# Nanobody mutations against a HicB family protein

A glutamate on a β-strand was the most distinctive residue of this site, a negative charge beside a largely hydrophobic patch of strand, loop and helix. The target was a HicB family protein from Synergistota, possibly a single domain of it, and the binder was a 113-residue nanobody. All structures and outcomes here were computed, so the effects on binding, however believable, remain predictions.

Target sequence: MEKEYVYPAVLAFGYDEGRLWAANFVGLSGCWVEGEDREDVIKRAPEVLKEYLKCCIEAEWPIPGPPKADDLEAADVGEVIIVKCRI

Starting nanobody: QVQLQESGGGLVQAGGSLRLSCAASGNIYSLHMVGWYRQAPGKEREFVAAIFFRGVTMYADSVKGRFTISRDNAKNTVYLQMNSLKPEDTAVYYCASLSDGYWGQGTQVTVSS

In silico complex, binder last:
């Protein structure tokens, strides 16, 4: 049975000398999407999350639950987007 | 467009070592999530190891302690150091850019007893 995963990511501009957009999955160490185009980063984020979580499952790493919205408010460095994938 | 090329495969005796290389060309962000997978004849492809942003690594249980994944950003290359090789490690090894979905063509590793 497929399972749905729903995680927030912080979407911001200014990475790599102010040239790149990035979506940072706070709490998922190493899970990061970047690119020159904002909409492209958003479009790729579900597949990047999916591949990251598949690796966690195969490596038998515990998958951290998504952070609370209040915790992300304190980051104050960008827009929070909600990313879904099914595995 | 990203292109990935594996190298370093070959024939080795059990207990030996090999180092695989995955050379990438293309967009810089495709280096952030790279995985190694393998497929033996008659079996499904299986995960071996991955390296993520800031050097976070993951390994399949079957290779933990024997294999090490690493990345050299200056050379745009990811390595898989394989030690204490077993006949069960015999497979075609593929690298993949997980952020982009691109795969290499594979390199054969054969471990003889």
């Amino acid at each position: 049975m497929e399972k749905e995963y729903v995680y927030p990511a912080v979407l911001a501009f200014g990475y790599d000398e102010g040239r790149l957009w990035a979506a940072n999955f706070v709490g998922l160490s190493g899970c990061w999407v970047e690119g020159e185009d904002r909409e492209d980063v958003i479009k790729r984020a579900p597949e990047v999350l999916k591949e990251y979580l598949k690796c966690c499952i195969e490596a038998e790493w515990p998958i951290p639950g998504p952070p609370k919205a209040d915790d992300l408010e304190a980051a104050d460095v960008g827009e929070v987007i909600i990313v879904k994938c099914r595995i | 467009q990203v292109q990935l090329q594996e190298s370093g495969g070959g024939l080795v005796q059990a207990g030996g070592s090999l180092r695989l290389s995955c050379a990438a060309s293309g967009n810089i962000y495709s280096l952030h999530m790279v995985g190694w997978y393998r497929q033996a004849p008659g079996k499904e492809r299986e995960f071996v190891a991955a390296i993520f942003f800031r050097g976070v690594t993951m390994y399949a249980d079957s290779v933990k302690g024997r294999f090490t994944i690493s990345r050299d950003n200056a050379k745009n290359t990811v390595y898989l150091q394989m030690n204490s090789l077993k006949p069960e490690d015999t497979a075609v090894y593929y690298c993949a850019s997980l952020s982009d979905g691109y795969w290499g063509q594979g390199t054969q590793v054969t471990v003889s007893s």

Residues are numbered sequentially along each chain, without an antibody scheme. In the starting model, the binder's Y29 and H32 in CDR1 met that glutamate, target E34, while binder M33 lay against a target helix. CDR2 covered the target's S29–W32 stretch, the same helix and W61, and framework F47 rested on target E58. Each candidate was made from the running best and compared with it. All mutations refer to the binder.

## H32Y/F53P

The first candidate, H32Y/F53P, came out behind in the prediction and had no reliable pose. Binder H32 had hydrogen-bonded to target E34, while F53 in CDR2 had packed on target G30 and W32 and made a backbone hydrogen bond with G30. Tyrosine is longer than histidine, and proline restricts the backbone and lacks an amide hydrogen, so either could have disturbed these contacts.

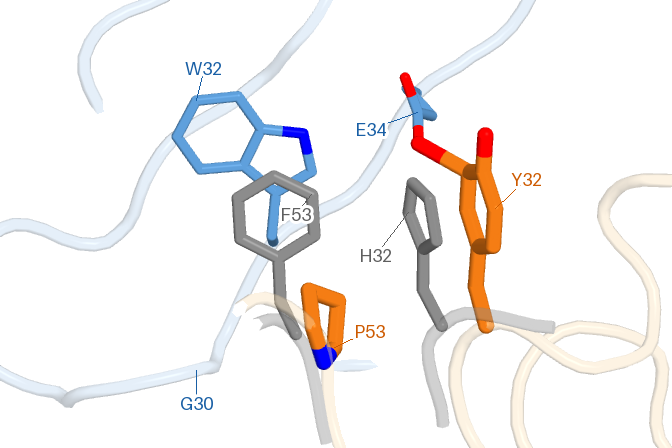
H32Y/F53P near target G30, W32 and E34, with old side chains in gray, new ones in orange and target residues in blue. Dashes in these pictures mark polar contacts in a single prediction; the text goes by what most predictions agree on, which may be fewer bonds.

## M33V/F53R

With M33V/F53R, the prediction put the candidate far behind. Binder M33 had lain against V48 and Y52 on the target helix, and a short, branched valine may not have reached them. Arginine meanwhile replaced the ring that sat on target G30 and W32. The complex could not be placed with confidence, and this pair alone could not tell the two effects apart.

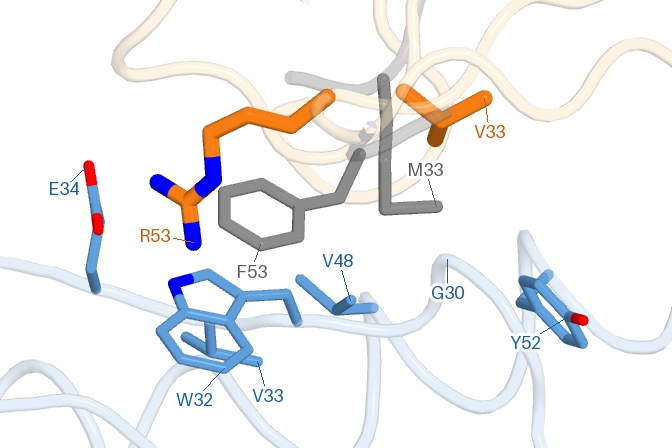
M33V/F53R laid onto the earlier design's pose, with target G30, W32, V33, E34, V48 and Y52.

## V56W

V56W alone fell far behind in the prediction. The CDR2 valine had fitted against the target's loop residues S29, G30 and W61, and no dependable pose emerged with tryptophan. The space between those loops was probably too small for an indole ring.

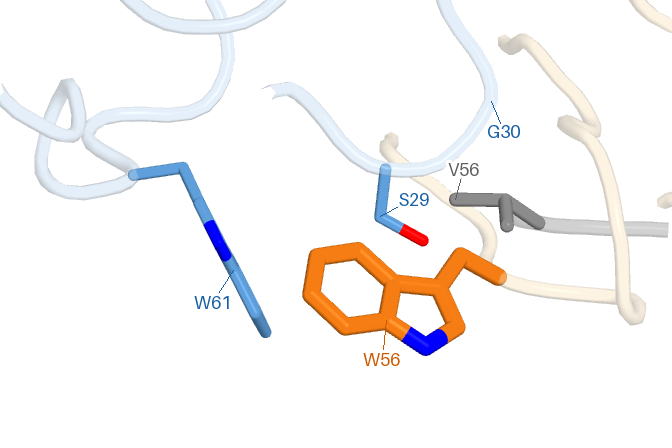
V56W beside target S29, G30 and W61.

## T57E/S99R

The charged pair T57E/S99R also came out far behind, leaving the predicted placement uncertain. Binder T57 had only grazed target W61, and S99 in CDR3 had only grazed target V48, so lost contacts explained little. A long, positive side chain near target R44 may have been unwelcome, though the new glutamate could also have contributed.

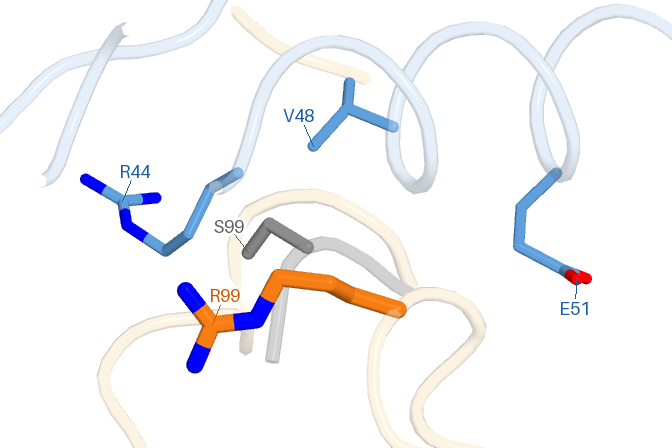
S99R with target R44, V48 and E51.

## Y29E/M33S

Y29E/M33S finished far behind in the prediction, with no trustworthy pose. Binder Y29 had covered target E34 and G35, and glutamate would have brought a second negative charge to that strand. Serine at 33 removed most of the hydrophobic side chain that had met target V48 and Y52. Either change was a plausible cause.

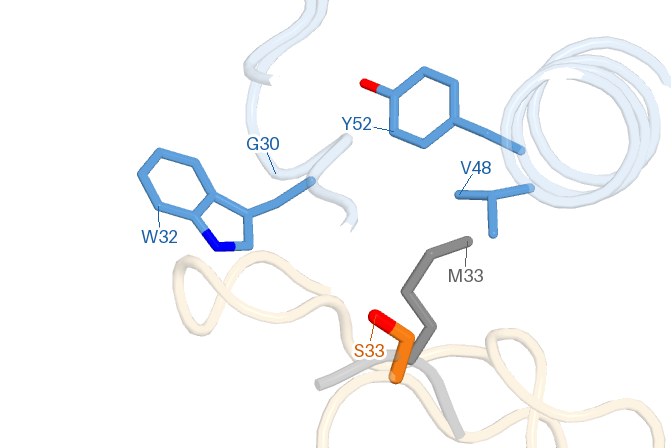
M33S laid onto the earlier design's pose, with target G30, W32, V48 and Y52.

## T57A

T57A came out about level in the prediction and was not carried forward. Alanine brushed target W61 as lightly as threonine had, suggesting that the threonine's hydroxyl and branching did little for this interface.

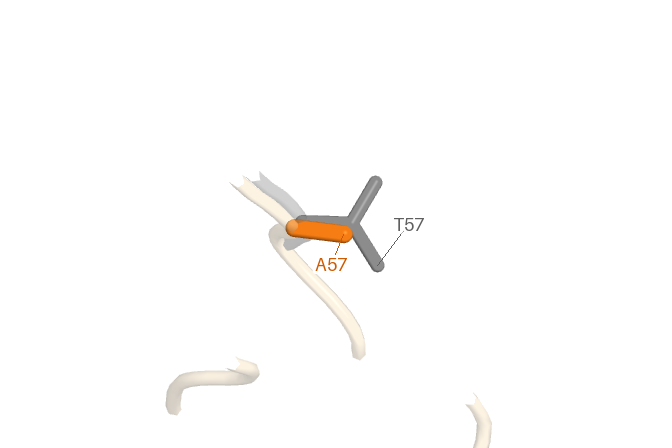
T57A, with no target residue close enough to be drawn.

## M58W

The prediction placed M58W far behind. This CDR2 methionine had nestled among the target's helical Y52, C55, C56 and A59 and the loop residue W61. Methionine can bend to fit an irregular hydrophobic hollow, whereas tryptophan is broad and rigid. Poor fit was the likely reason that no convincing pose remained.

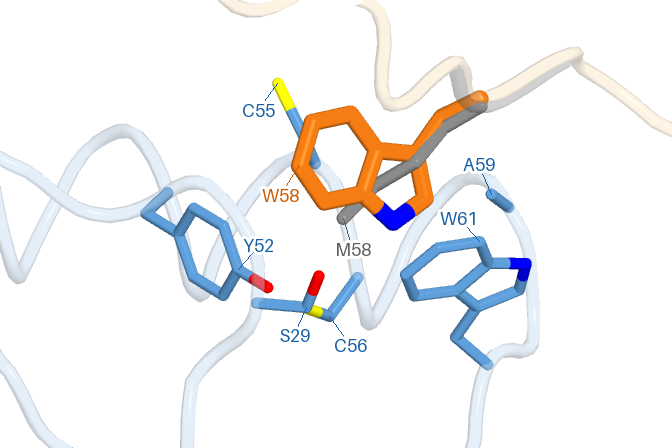
M58W laid onto the earlier design's pose, among target S29, Y52, C55, C56, A59 and W61.

## G55D

G55D came out ahead in the prediction and became the running best. Neither glycine nor aspartate at this CDR2 position kept a steady contact with the target, so the contacts did not explain the gain. An effect on the loop's shape or charge was possible.

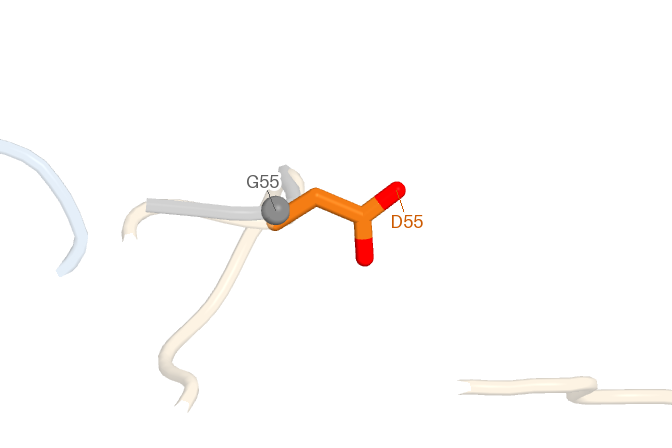
G55D, with no target residue near enough to be shown.

## Y29L/F52S

Made on the G55D design, Y29L/F52S landed far behind in the prediction and could not be positioned reliably. Binder Y29 had been packing on target L20, E34 and G35, and binder F52 had spanned the gap from target G30 to the helical Y52 and C55. Both aromatic rings went at once, probably leaving too little flat surface against the target.

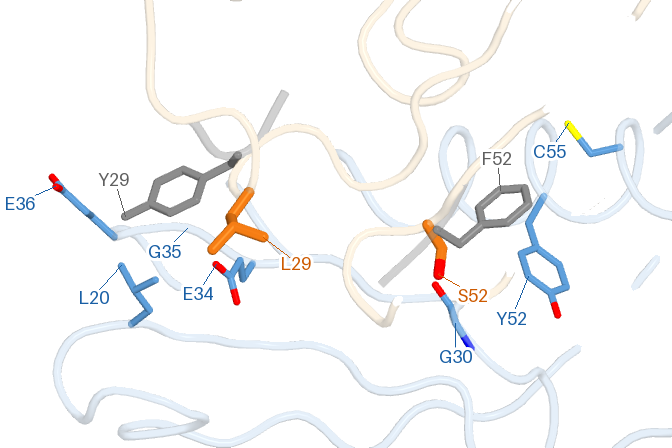
Y29L/F52S laid onto the earlier design's pose, with target L20, G30, E34, G35, E36, Y52 and C55.

## F53R

On its own, F53R came out ahead in the prediction and joined G55D in the running best. Arginine kept the backbone hydrogen bond with target G30 and the packing on G30 and W32, and it added salt bridges to target D16 and E34. Its long aliphatic stem apparently stood in for the ring while its charged tip reached the acids.

Nearby, binder M33 traded target Y52 for C31, and binder V56 lost its packing on target G30. The result pointed to M33V as the likelier problem in the earlier M33V/F53R pair, although that candidate had also lacked G55D.

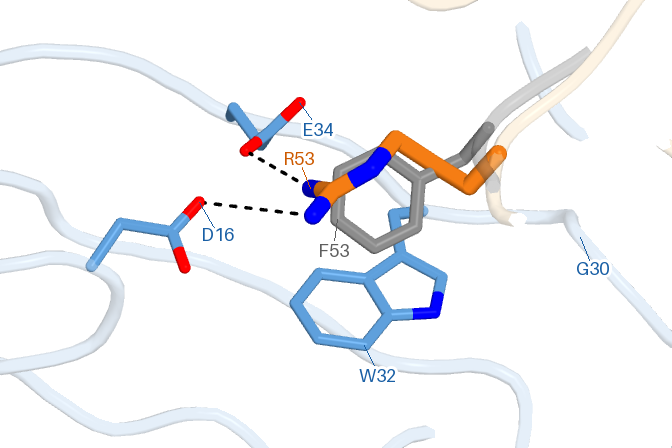
F53R with target D16, G30, W32 and E34.

## Y29R/L98N

Y29R/L98N dropped far behind in the prediction, and the pose shifted. Arginine at 29 only skimmed target E34, where tyrosine had packed on L20, E34 and G35. In CDR3, L98 had lightly touched target V48, E51 and C55, and asparagine settled against E51.

Binder H32 lost its hydrogen bond to target E34, and binder M33 left target C31 and V48. A positive charge near the glutamate evidently did not guarantee a salt bridge, though the setback could not be assigned to one mutation.

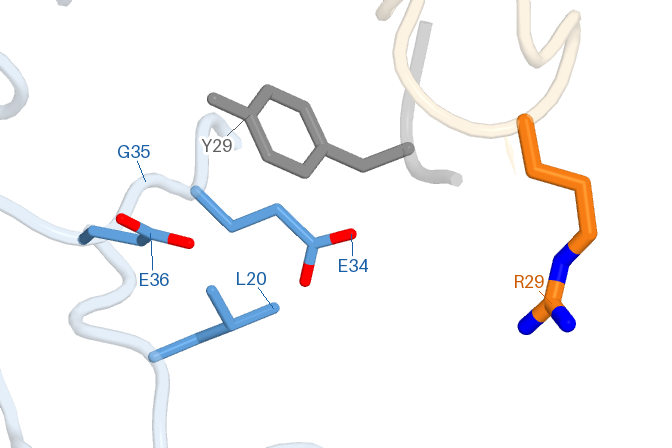
Y29R with target L20, E34, G35 and E36.

## Y29F/Y59Q

The candidate carrying Y29F/Y59Q came out far behind in the prediction. Phenylalanine still packed on target E34 but no longer on L20 or G35, and binder M33 lost target C31. In CDR2, Y59 had made glancing contact with target E58 and A59, and glutamine kept only the touch on A59. The hydroxyl of Y29 may have helped seat its ring, but Y59Q could equally have unsettled the binder.

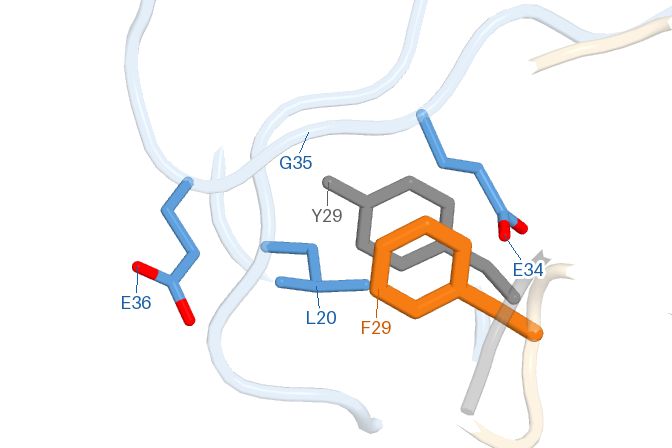
Y29F with target L20, E34, G35 and E36.

## R54G/S99N

R54G/S99N moved ahead in the prediction, and both mutations entered the running best. Position 54 in CDR2 had no steady target contact before or after. Binder S99 by now had a backbone hydrogen bond with target R44. Asparagine kept it, packed on target E34 and added a hydrogen bond to the E34 backbone.

A small, neutral amide seemed well suited to linking the target's strand and helix here. The visible gain was at 99, but removing a charge and loosening the loop at 54 may also have helped.

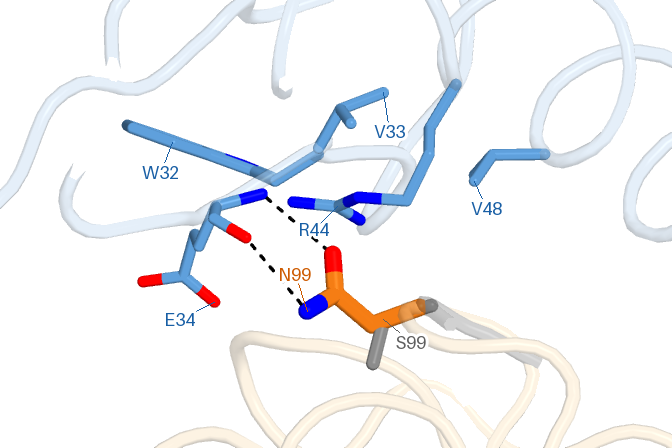
S99N with target W32, V33, E34, R44 and V48.

## M33R

M33R came out far behind in the prediction, without a credible pose. In the running best, the methionine lay against target C31, W32 and V48. Arginine would have put a charge into that hydrophobic recess, probably with no partner to offset the loss of water. Together with the valine and serine pairs, this suggested that position 33 needed both length and nonpolar character.

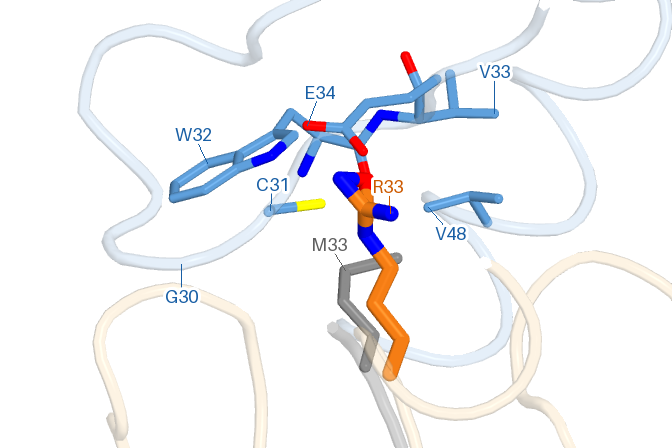
M33R among target G30, C31, W32, V33, E34 and V48.

## F52L

Although chemically conservative, F52L ended far behind in the prediction. The phenylalanine had packed on target G30, Y52 and C55, and with leucine the placement became uncertain. Hydrophobicity alone was apparently insufficient. A flat ring can lie close against a glycine and a tyrosine in a way that neither leucine nor the earlier serine could copy.

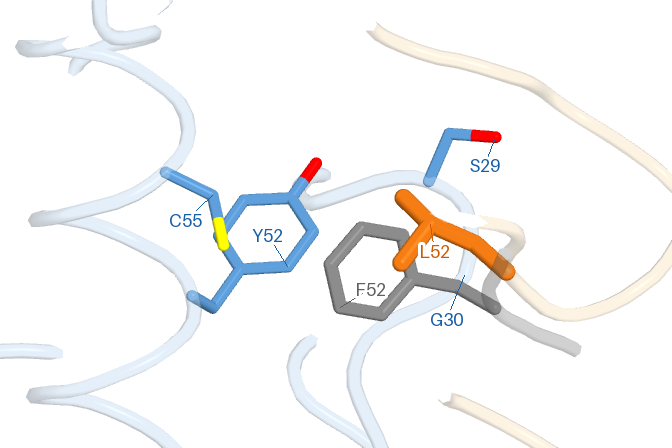
F52L with target S29, G30, Y52 and C55.

## T57V/D100S

For T57V/D100S, the prediction was again far behind the running best. Valine grazed target W61 just as threonine had. In CDR3, however, D100 had formed a salt bridge with target R44, and serine held no lasting contact. Binder M33 also lost its packing on target C31 and W32, and binder R53 lost its packing on target E34. Since alanine had been tolerated at 57, the missing charge was the likelier cause, though it was not tested alone.

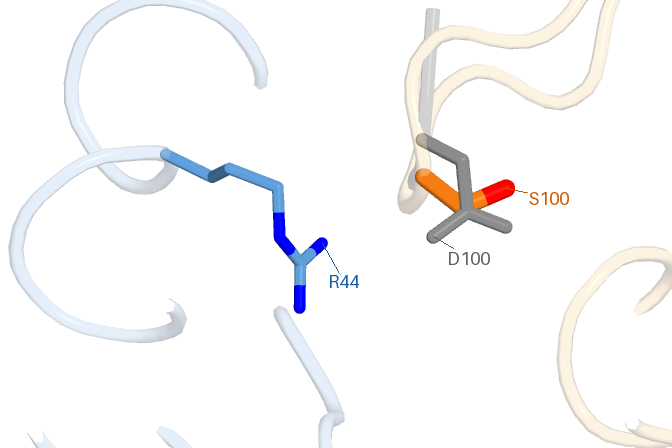
D100S with target R44.

## Y29Q

Y29Q by itself came out far behind in the prediction. Glutamine kept no steady contact where tyrosine had covered target L20, E34 and G35. Binder H32 lost both its hydrogen bond and its packing with target E34, and binder M33 lost target C31. A new hydrogen bond from binder R53 to the backbone of target W32 did not compensate. This candidate isolated position 29 and suggested that the tyrosine held the rest of CDR1 against the strand.

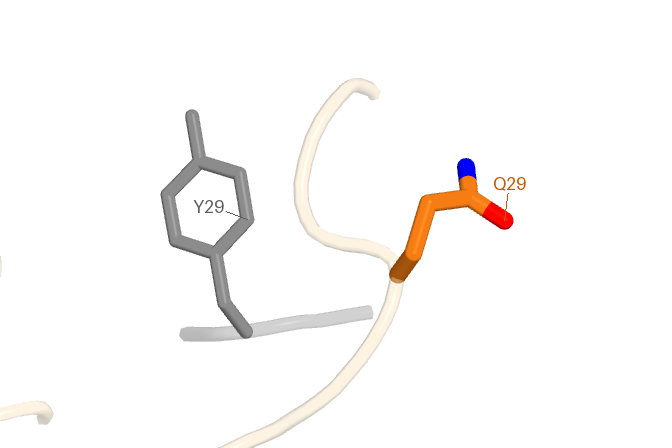
Y29Q, with the old binder laid onto the new pose and no target residue close enough to be drawn.

## L98W

The prediction left L98W far behind. Leucine had lightly touched target V48, E51 and C55, whereas tryptophan packed on E51 alone, and the salt bridge from binder D100 to target R44 disappeared. The larger ring may have displaced CDR3, gaining a closer contact at the expense of a more useful one.

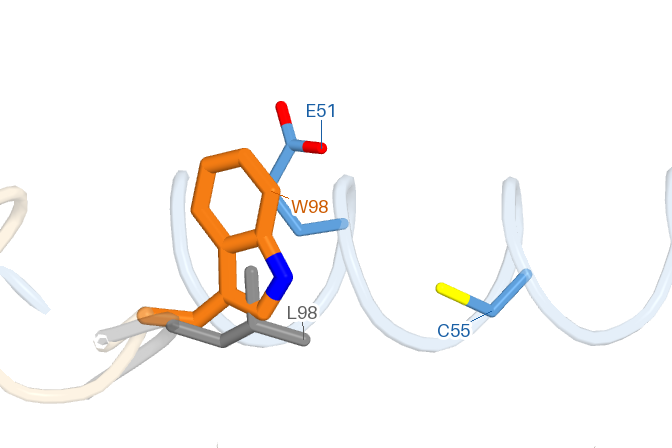
L98W with target E51 and C55.

## The final design

The best design overall carried F53R, R54G, G55D and S99N. It came out far ahead of the start in the prediction, with a confidently modelled interface. Binder R53 retained its salt bridge to target E34, though the one to D16 was no longer present, and framework K64 hydrogen-bonded to the backbone of target A59.

Final nanobody: QVQLQESGGGLVQAGGSLRLSCAASGNIYSLHMVGWYRQAPGKEREFVAAIFRGDVTMYADSVKGRFTISRDNAKNTVYLQMNSLKPEDTAVYYCASLNDGYWGQGTQVTVSS

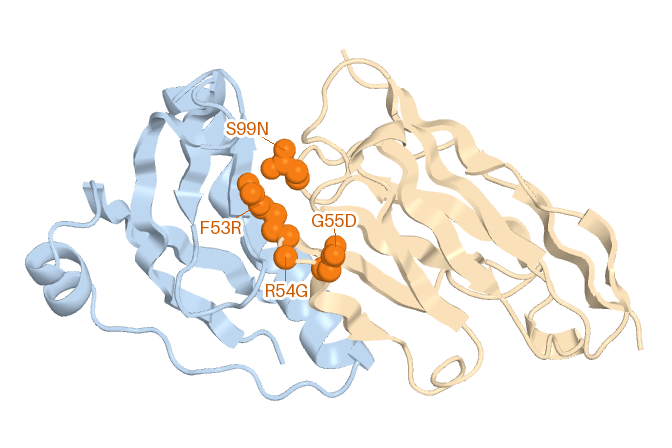
The whole final complex, with the target in pale blue, the binder in pale orange and the side chains that differ from the start as orange spheres.

## What this target wants from a binder

The predictions favored surrounding target E34 with complementary side chains: tyrosine at binder position 29 to cover the strand, histidine at 32 to hydrogen-bond, arginine at 53 to pair with the charge, and asparagine at 99 to reach the backbone. They also favored an aspartate at 100 facing target R44.

On the hydrophobic patch, they favored close fit: flexible methionines at binder positions 33 and 58, an aromatic ring at 52 and a small valine at 56. Aspartate at 55 helped without a steady contact, glycine at 54 was favored only alongside N99, and position 57 tolerated alanine.

The changes to avoid, by these predictions, were tryptophan at 56, 58 or 98, a positive charge at 33, and replacement of Y29 or F52. Proline at 53, arginine at 99, shorter residues at 33 and loss of the charge at 100 were also suspect, although each was tried only in a pair.